# Reading a minibinder's interface with a catfish ZP domain protein

A lone aspartate supplied the only charged side chain in a target loop otherwise made of small, polar and aromatic residues. That loop and the neighbouring strands formed the site, on a ZP domain-containing protein from catfish (Siluriformes), for a 68-residue minibinder.

Target sequence: MPTAIEGIGGVISRYLSTEGSYQITMIPYTDATFQFPLFGNVTLEVNHQMYIAVQVDQFDSTQIGLVLDSCWATPVKQTDYSVRWDLISNECPNPNDGTVAVLQNGVSTTSYFSFRMFTFTSFSTKIYLHCQVHLCLLEKGNCAQPCPGELSRRRRAVDFYDSAAITMEF

Starting binder: MDEELLKKYEKLIKDILNNPHARAAFAKLKTEEALIDEIKIIFKNKGISDEEATILVKYAIKIYKELQ

Predicted complex (target, then binder):
Amino acid sequence: MPTAIEGIGGVISRYLSTEGSYQITMIPYTDATFQFPLFGNVTLEVNHQMYIAVQVDQFDSTQIGLVLDSCWATPVKQTDYSVRWDLISNECPNPNDGTVAVLQNGVSTTSYFSFRMFTFTSFSTKIYLHCQVHLCLLEKGNCAQPCPGELSRRRRAVDFYDSAAITMEF
Amino acid sequence: MDEELLKKYEKLIKDILNNPHARAAFAKLKTEEALIDEIKIIFKNKGISDEEATILVKYAIKIYKELQ
């Protein structure tokens, strides 16, 4: 029988210092079409490719970019736990995990990545997915740096630094 | 000889291959085996049996290569 993994989407709220609040959400999907979000308790097979959208509301998607600074998984619900597996570092896929792809980062209010689901041996079957993100103004370019092997624009957009961490349980 | 099956799902296959998120994901895959696996997952999510998906994925790969 396949090993089942259950996921619950994560939501946090942040607010602008002077104007009100905005919400950053992390929403898992089971395939590359990003059409069928996973809500509530769901059962997934180990080694299933997970597709993750991280988005911010309240902003014009042509003016604000959401940047995935880093994403990592832990076996317990603690962002700084010593046992972890890095998925995204320095805005780019961890080169030691060939299943990670950054599909879109720093060009709109939504960023997308994917990775192959796994578990930590000697821990429960749950994993906790964390991302550190920041917001950036898109005035004259992509907010995220190019990754190794990509042709790049040489200038970054002017950054609007309001950062957040978000956590989701699988 | 599965022409009826292919006609039944031709629109779905083209809709998948024209989905901008799926195209971005497929472009990041390093092998044809990985692409086959991802397309089969999408078919499974649409309720297509493993047997039918195996037939349909061959057609989807052909179309994908033509779009490159």

Nothing here was measured: the structures were predicted, and every binding outcome was inferred from them.

At the start, the binder's Asn19, in a loop, and His21 and Ala22, in helix 2, met the target's loop at Ala32 to Phe34. Helix 2 also reached the target's strands at Ala101, Leu103 and Tyr112. Helix 3 lay against the loop between Thr30 and Phe36, including the aspartate, Asp31, and touched Gln49 and Tyr51. Each mutant was built on and compared with the baseline, meaning the best design up to that point.

## Ile42Asn

Against the target, the Ile42Asn mutant was predicted to perform worse than the baseline. The binder's Ile42, in helix 3, had rested on the target's Asp31 and Thr33, and with asparagine no reliable pose emerged. Although both target residues are polar, a branched hydrocarbon probably covered their carbon atoms better than an amide could.

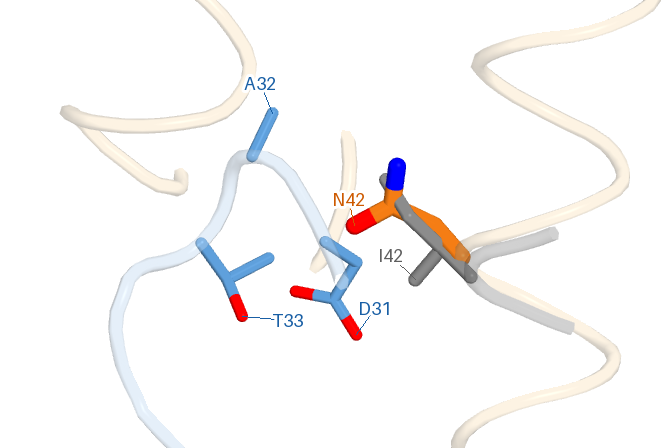
Ile42Asn overlaid on the earlier pose near the target's Asp31, Ala32 and Thr33, with the old side chain gray, the new one orange and target residues blue. Dashes in these pictures mark polar contacts in a single prediction; the text goes by what most predictions agree on, which may be fewer bonds.

## Lys46Arg

The predicted affinity of Lys46Arg came out ahead of the baseline. In helix 3, the binder's lysine had only leaned on the target's Phe36. Arginine kept that contact, adding a salt bridge to Asp31 and hydrogen bonds to Thr33 and Gln35. The charge was unchanged, so the gain likely came from the flat guanidinium group, which can serve several partners at once. Arg46 was carried forward.

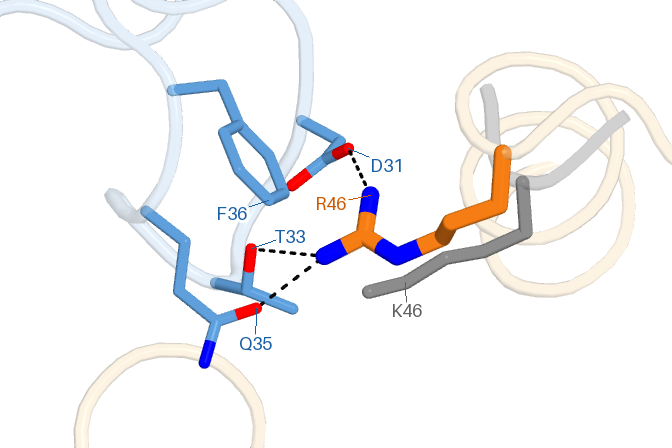
Lys46Arg beside the target's Asp31, Thr33, Gln35 and Phe36.

## Ala22Arg and Arg46Leu

Under Ala22Arg and Arg46Leu, computed affinity moved sharply downward. The binder's Ala22 had nestled against the target's Ala32 and Thr33, with a hydrogen bond between its backbone and that of Ala32. Arginine may have crowded this spot, while leucine could not make Arg46's polar bonds. The mutant had no dependable pose, and the two effects could not be separated.

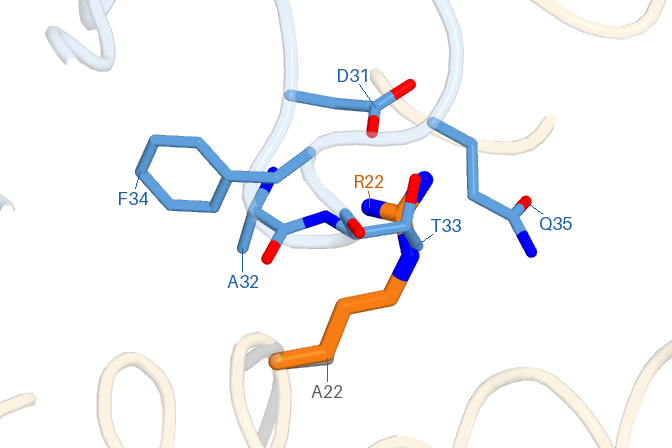
Ala22Arg overlaid on the earlier pose, with the target's Asp31 through Gln35.

## Glu38Met

With Glu38Met swapped in, the design ended up a much weaker binder in the prediction. The binder's Glu38, in helix 3, had touched and hydrogen-bonded to the target's Tyr51. Methionine has similar reach but is a poor partner for a tyrosine hydroxyl, which may be why the complex could not be placed with confidence.

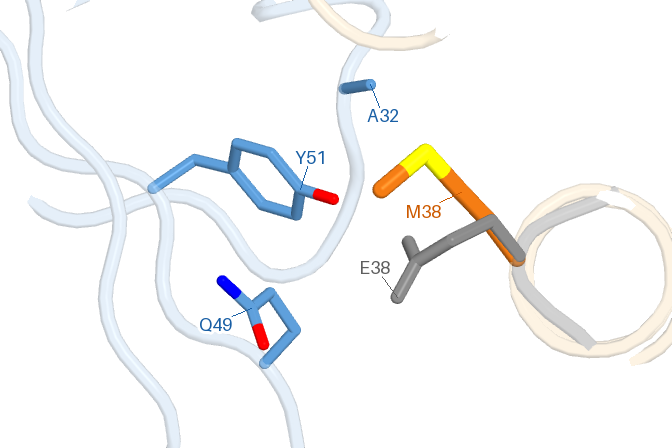
Glu38Met overlaid on the earlier pose near the target's Ala32, Gln49 and Tyr51.

## Ala25Arg and Arg46Met

On this prediction, Ala25Arg with Arg46Met made binding far weaker. The binder's Ala25, in helix 2, had sat against the target's Tyr51 and Leu103, an unpromising place for a charge. Methionine, meanwhile, could not replace Arg46's salt bridge to the target's Asp31. Either swap might have left the pose as uncertain as it was.

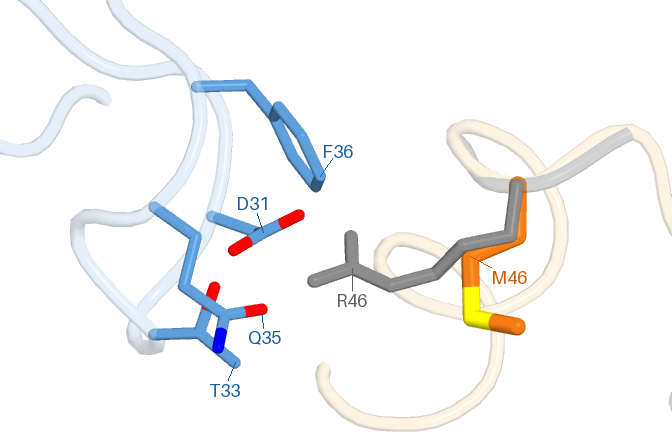
Arg46Met overlaid on the earlier pose beside the target's Asp31, Thr33, Gln35 and Phe36.

## Glu38His

The binder with Glu38His was predicted to underperform the baseline badly. No trustworthy pose survived to show a replacement for glutamate's bond to the target's Tyr51. Histidine can form hydrogen bonds, so polarity alone seemed insufficient; the carboxylate's charge or geometry may have mattered.

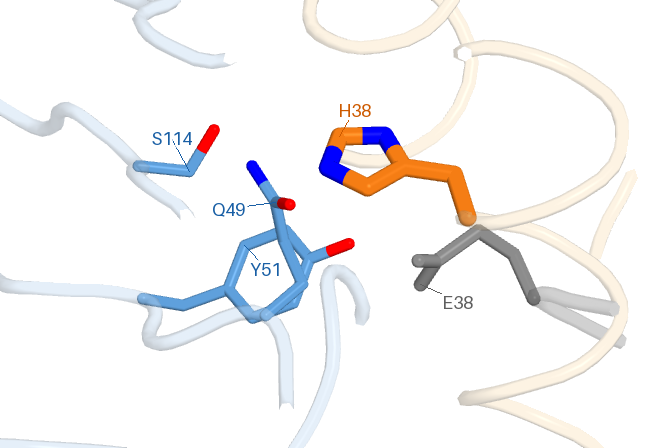
Glu38His with the target's Gln49, Tyr51 and Ser114.

## Asn45Phe

Against the target, Asn45Phe performed far worse than the baseline in the model. The binder's Asn45, in helix 3, had hydrogen-bonded to the target's Thr30 and Asp31. A phenyl ring can make neither bond, a plausible contributor to the loss of a well-defined pose.

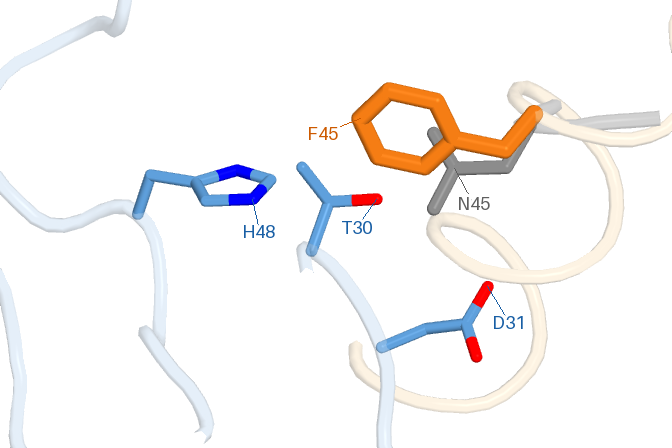
Asn45Phe overlaid on the earlier pose near the target's Thr30, Asp31 and His48.

## Glu38Phe

The computed affinity of Glu38Phe came out far behind the baseline. An aromatic ring might seem a natural neighbour for the target's Tyr51, but it gave up glutamate's hydrogen bond and yielded no convincing pose. As with methionine, nonpolar surface apparently could not stand in for the carboxylate.

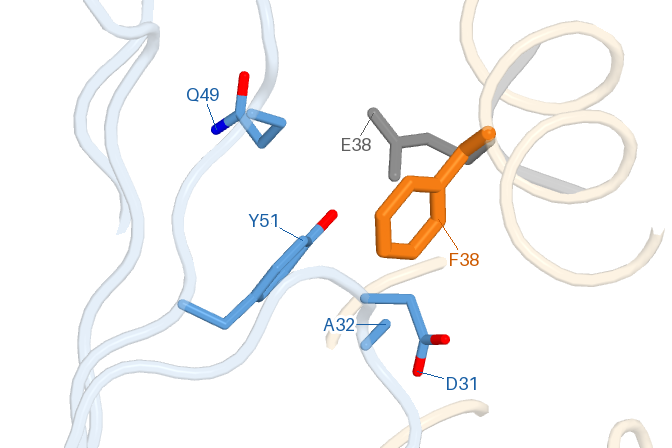
Glu38Phe overlaid on the earlier pose near the target's Asp31, Ala32, Gln49 and Tyr51.

## Asn45Arg

Under Asn45Arg, predicted affinity dropped steeply. Arginine offered a charge complementary to the target's Asp31, yet the binder's placement became unreliable. Perhaps the long side chain could not reproduce asparagine's short-range bonds to Thr30 and Asp31, especially with the binder's Arg46 already engaging that aspartate.

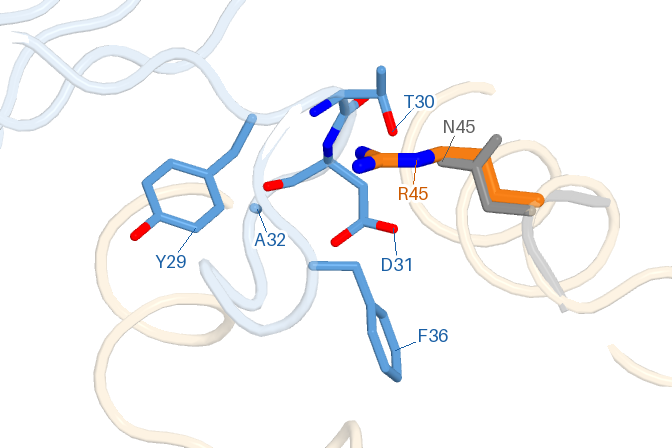
Asn45Arg overlaid on the earlier pose near the target's Tyr29, Thr30, Asp31, Ala32 and Phe36.

## Lys28Thr and Phe43Leu

Swapping in Lys28Thr and Phe43Leu left a stronger predicted binder. Threonine, in helix 2, touched the target's Ala101 just as lysine had, and the binder's position 43, in helix 3, had no lasting target contact before or after. The contacts did not explain the gain, and neither swap could be credited alone. Both joined the baseline.

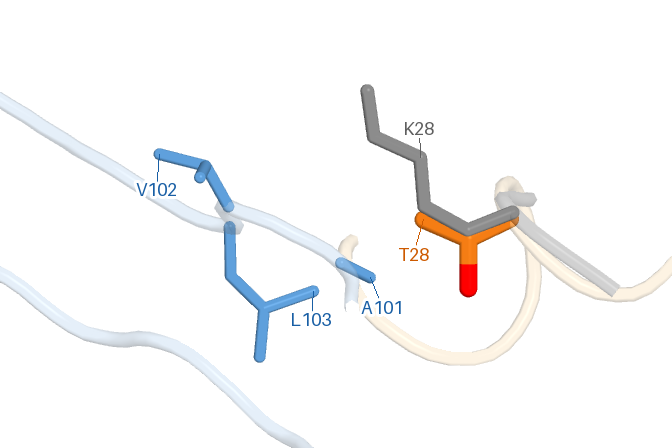
Lys28Thr beside the target's Ala101, Val102 and Leu103.

## Arg46Asn

On this prediction, Arg46Asn made binding weaker. Asparagine still touched the target's Phe36 but lost the bonds to Asp31, Thr33 and Gln35, presumably for want of reach and charge. Elsewhere, the binder's Glu38 gained a hydrogen bond to the target's Ala32 backbone and Asn45 reached Phe36, while Ala22 slipped off Thr33. The new contacts evidently did not compensate.

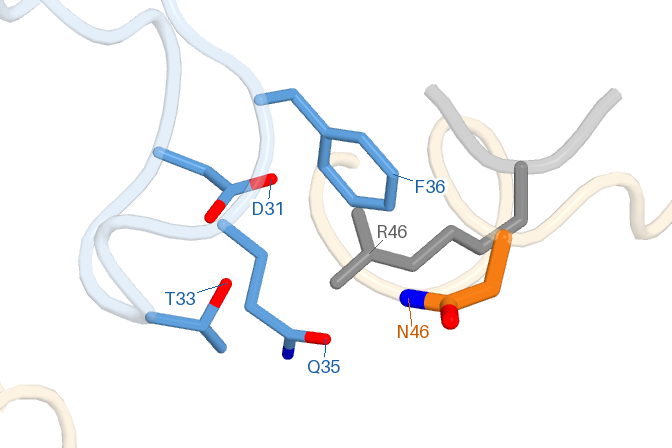
Arg46Asn beside the target's Asp31, Thr33, Gln35 and Phe36.

## His21Thr

The binder with His21Thr was predicted to outbind the baseline by a wide margin. Histidine had lain against the target's Phe34 and Tyr112. Threonine kept both contacts and added a hydrogen bond to the backbone of Ala32, probably because it pairs a hydroxyl with a methyl group in a compact side chain. The binder's Ala24 also met the target's Leu103, while Glu38 stopped packing against Tyr51 but kept its hydrogen bond. Thr21 was carried forward.

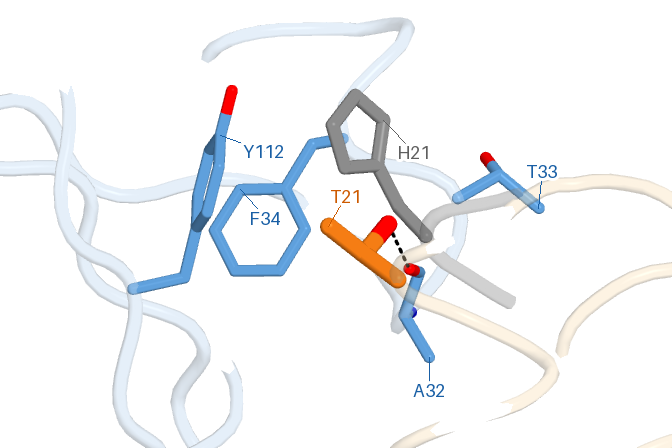
His21Thr among the target's Ala32, Thr33, Phe34 and Tyr112.

## Ala22His

Against the target, Ala22His was predicted to fare far worse than the baseline. Alanine had fitted closely against the target's Ala32 and Thr33, and histidine gave no credible pose. Where two backbones come near enough to hydrogen-bond, there was probably no room for a ring.

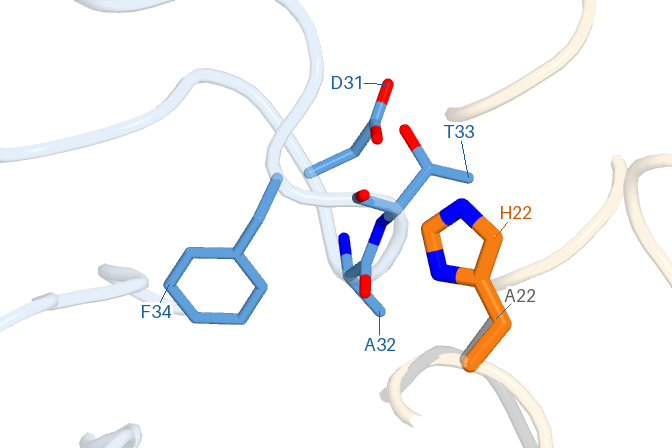
Ala22His overlaid on the earlier pose near the target's Asp31 through Phe34.

## Ala22Gly

The modelled affinity of Ala22Gly came out behind the baseline. Glycine preserved the backbone hydrogen bond to the target's Ala32 but lost the packing against Ala32 and Thr33. Alanine's methyl thus seemed to fill useful space, and glycine's flexibility may also have loosened helix 2.

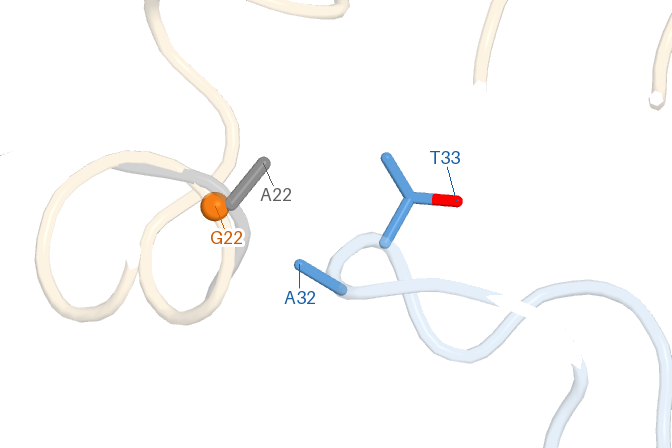
Ala22Gly beside the target's Ala32 and Thr33.

## Thr21Ser and Asn45Gln

Under Thr21Ser and Asn45Gln, predicted affinity fell a long way. Serine, lacking threonine's methyl, kept the target's Ala32 backbone bond and Phe34 contact but lost Tyr112. The longer glutamine bonded to the target's Thr30 and touched Phe36 but let go of Asp31. Each conservative swap shed a contact, and their shares of the decline remained unknown.

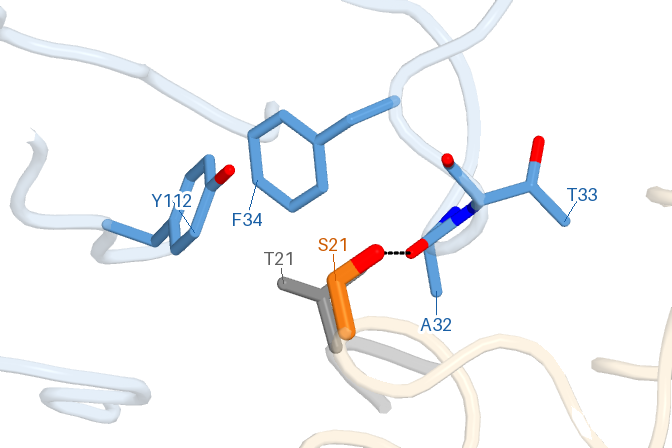
Thr21Ser among the target's Ala32, Thr33, Phe34 and Tyr112.

## Ala25Phe and Asn45Tyr

With Ala25Phe and Asn45Tyr swapped in, the design was expected to bind about as well as the baseline. The binder's Ala25 had touched only the target's Leu103 in this baseline, whereas phenylalanine also reached Ala32, Gln49, Tyr51 and Ser114. Tyrosine rested on the target's Thr30 but gave up asparagine's hydrogen bonds to Thr30 and Asp31. A gain may have offset a loss, though neither swap was tested alone. The pair was not kept.

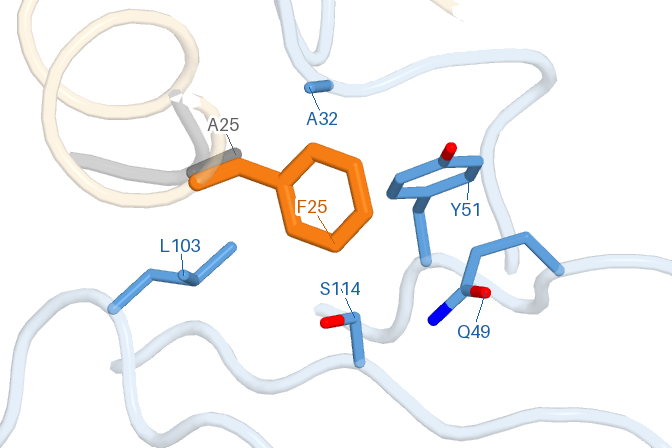
Ala25Phe among the target's Ala32, Gln49, Tyr51, Leu103 and Ser114.

## Thr21Tyr

On this prediction, Thr21Tyr made binding far weaker. Tyrosine still lay against the target's Phe34 and Tyr112, and the binder's Glu38 regained its packing on Tyr51, but the hydrogen bond to the Ala32 backbone vanished. These contacts resembled those seen with histidine, suggesting that a ring could reach the aromatic pair but could not supply threonine's close bond.

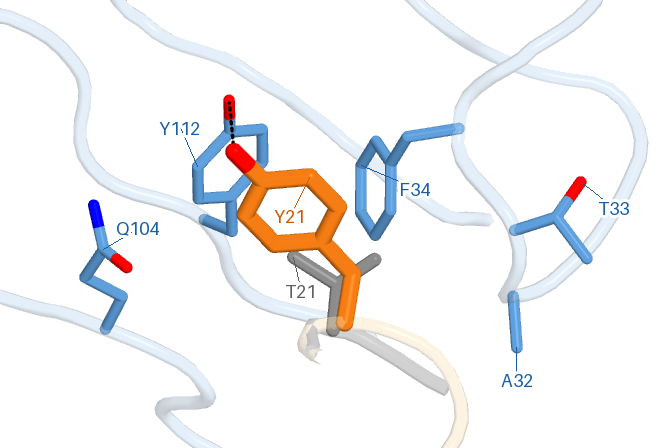
Thr21Tyr among the target's Ala32, Thr33, Phe34, Gln104 and Tyr112.

## What this target wants from a binder

The best design carried His21Thr, Lys28Thr, Phe43Leu and Lys46Arg. It was predicted to bind far better than the starting design, with a confidently modelled interface.

Final binder: MDEELLKKYEKLIKDILNNPTARAAFATLKTEEALIDEIKIILKNRGISDEEATILVKYAIKIYKELQ

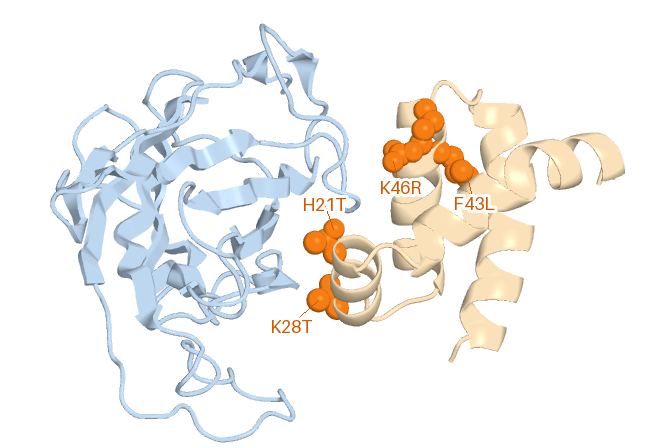
The whole final complex, with the target pale blue, the binder pale orange and the side chains that differ from the start as orange spheres.

The predictions favored a close grip on the target's loop from Thr30 to Phe36. Binder position 21 did best with threonine, which bonded to the Ala32 backbone while touching Phe34 and Tyr112, and position 22 with alanine, small enough to let the backbones meet. Asn19 held the backbone of the target's Thr33, though it was never varied. The binder's Ala24, Ala25 and Thr28 covered the target's Leu103 and Ala101, and position 25 had room for a ring, at least alongside Tyr45.

In helix 3, the predictions favored glutamate at 38 for the target's Tyr51, nonpolar isoleucine at 42 against Asp31 and Thr33, asparagine at 45 for Thr30 and Asp31, and arginine at 46 to link Asp31, Thr33, Gln35 and Phe36. They argued against rings at 21, anything larger or smaller than alanine at 22, asparagine at 42 or 46, and giving up the hydrogen bonds at 38 or 45 with nothing gained in return.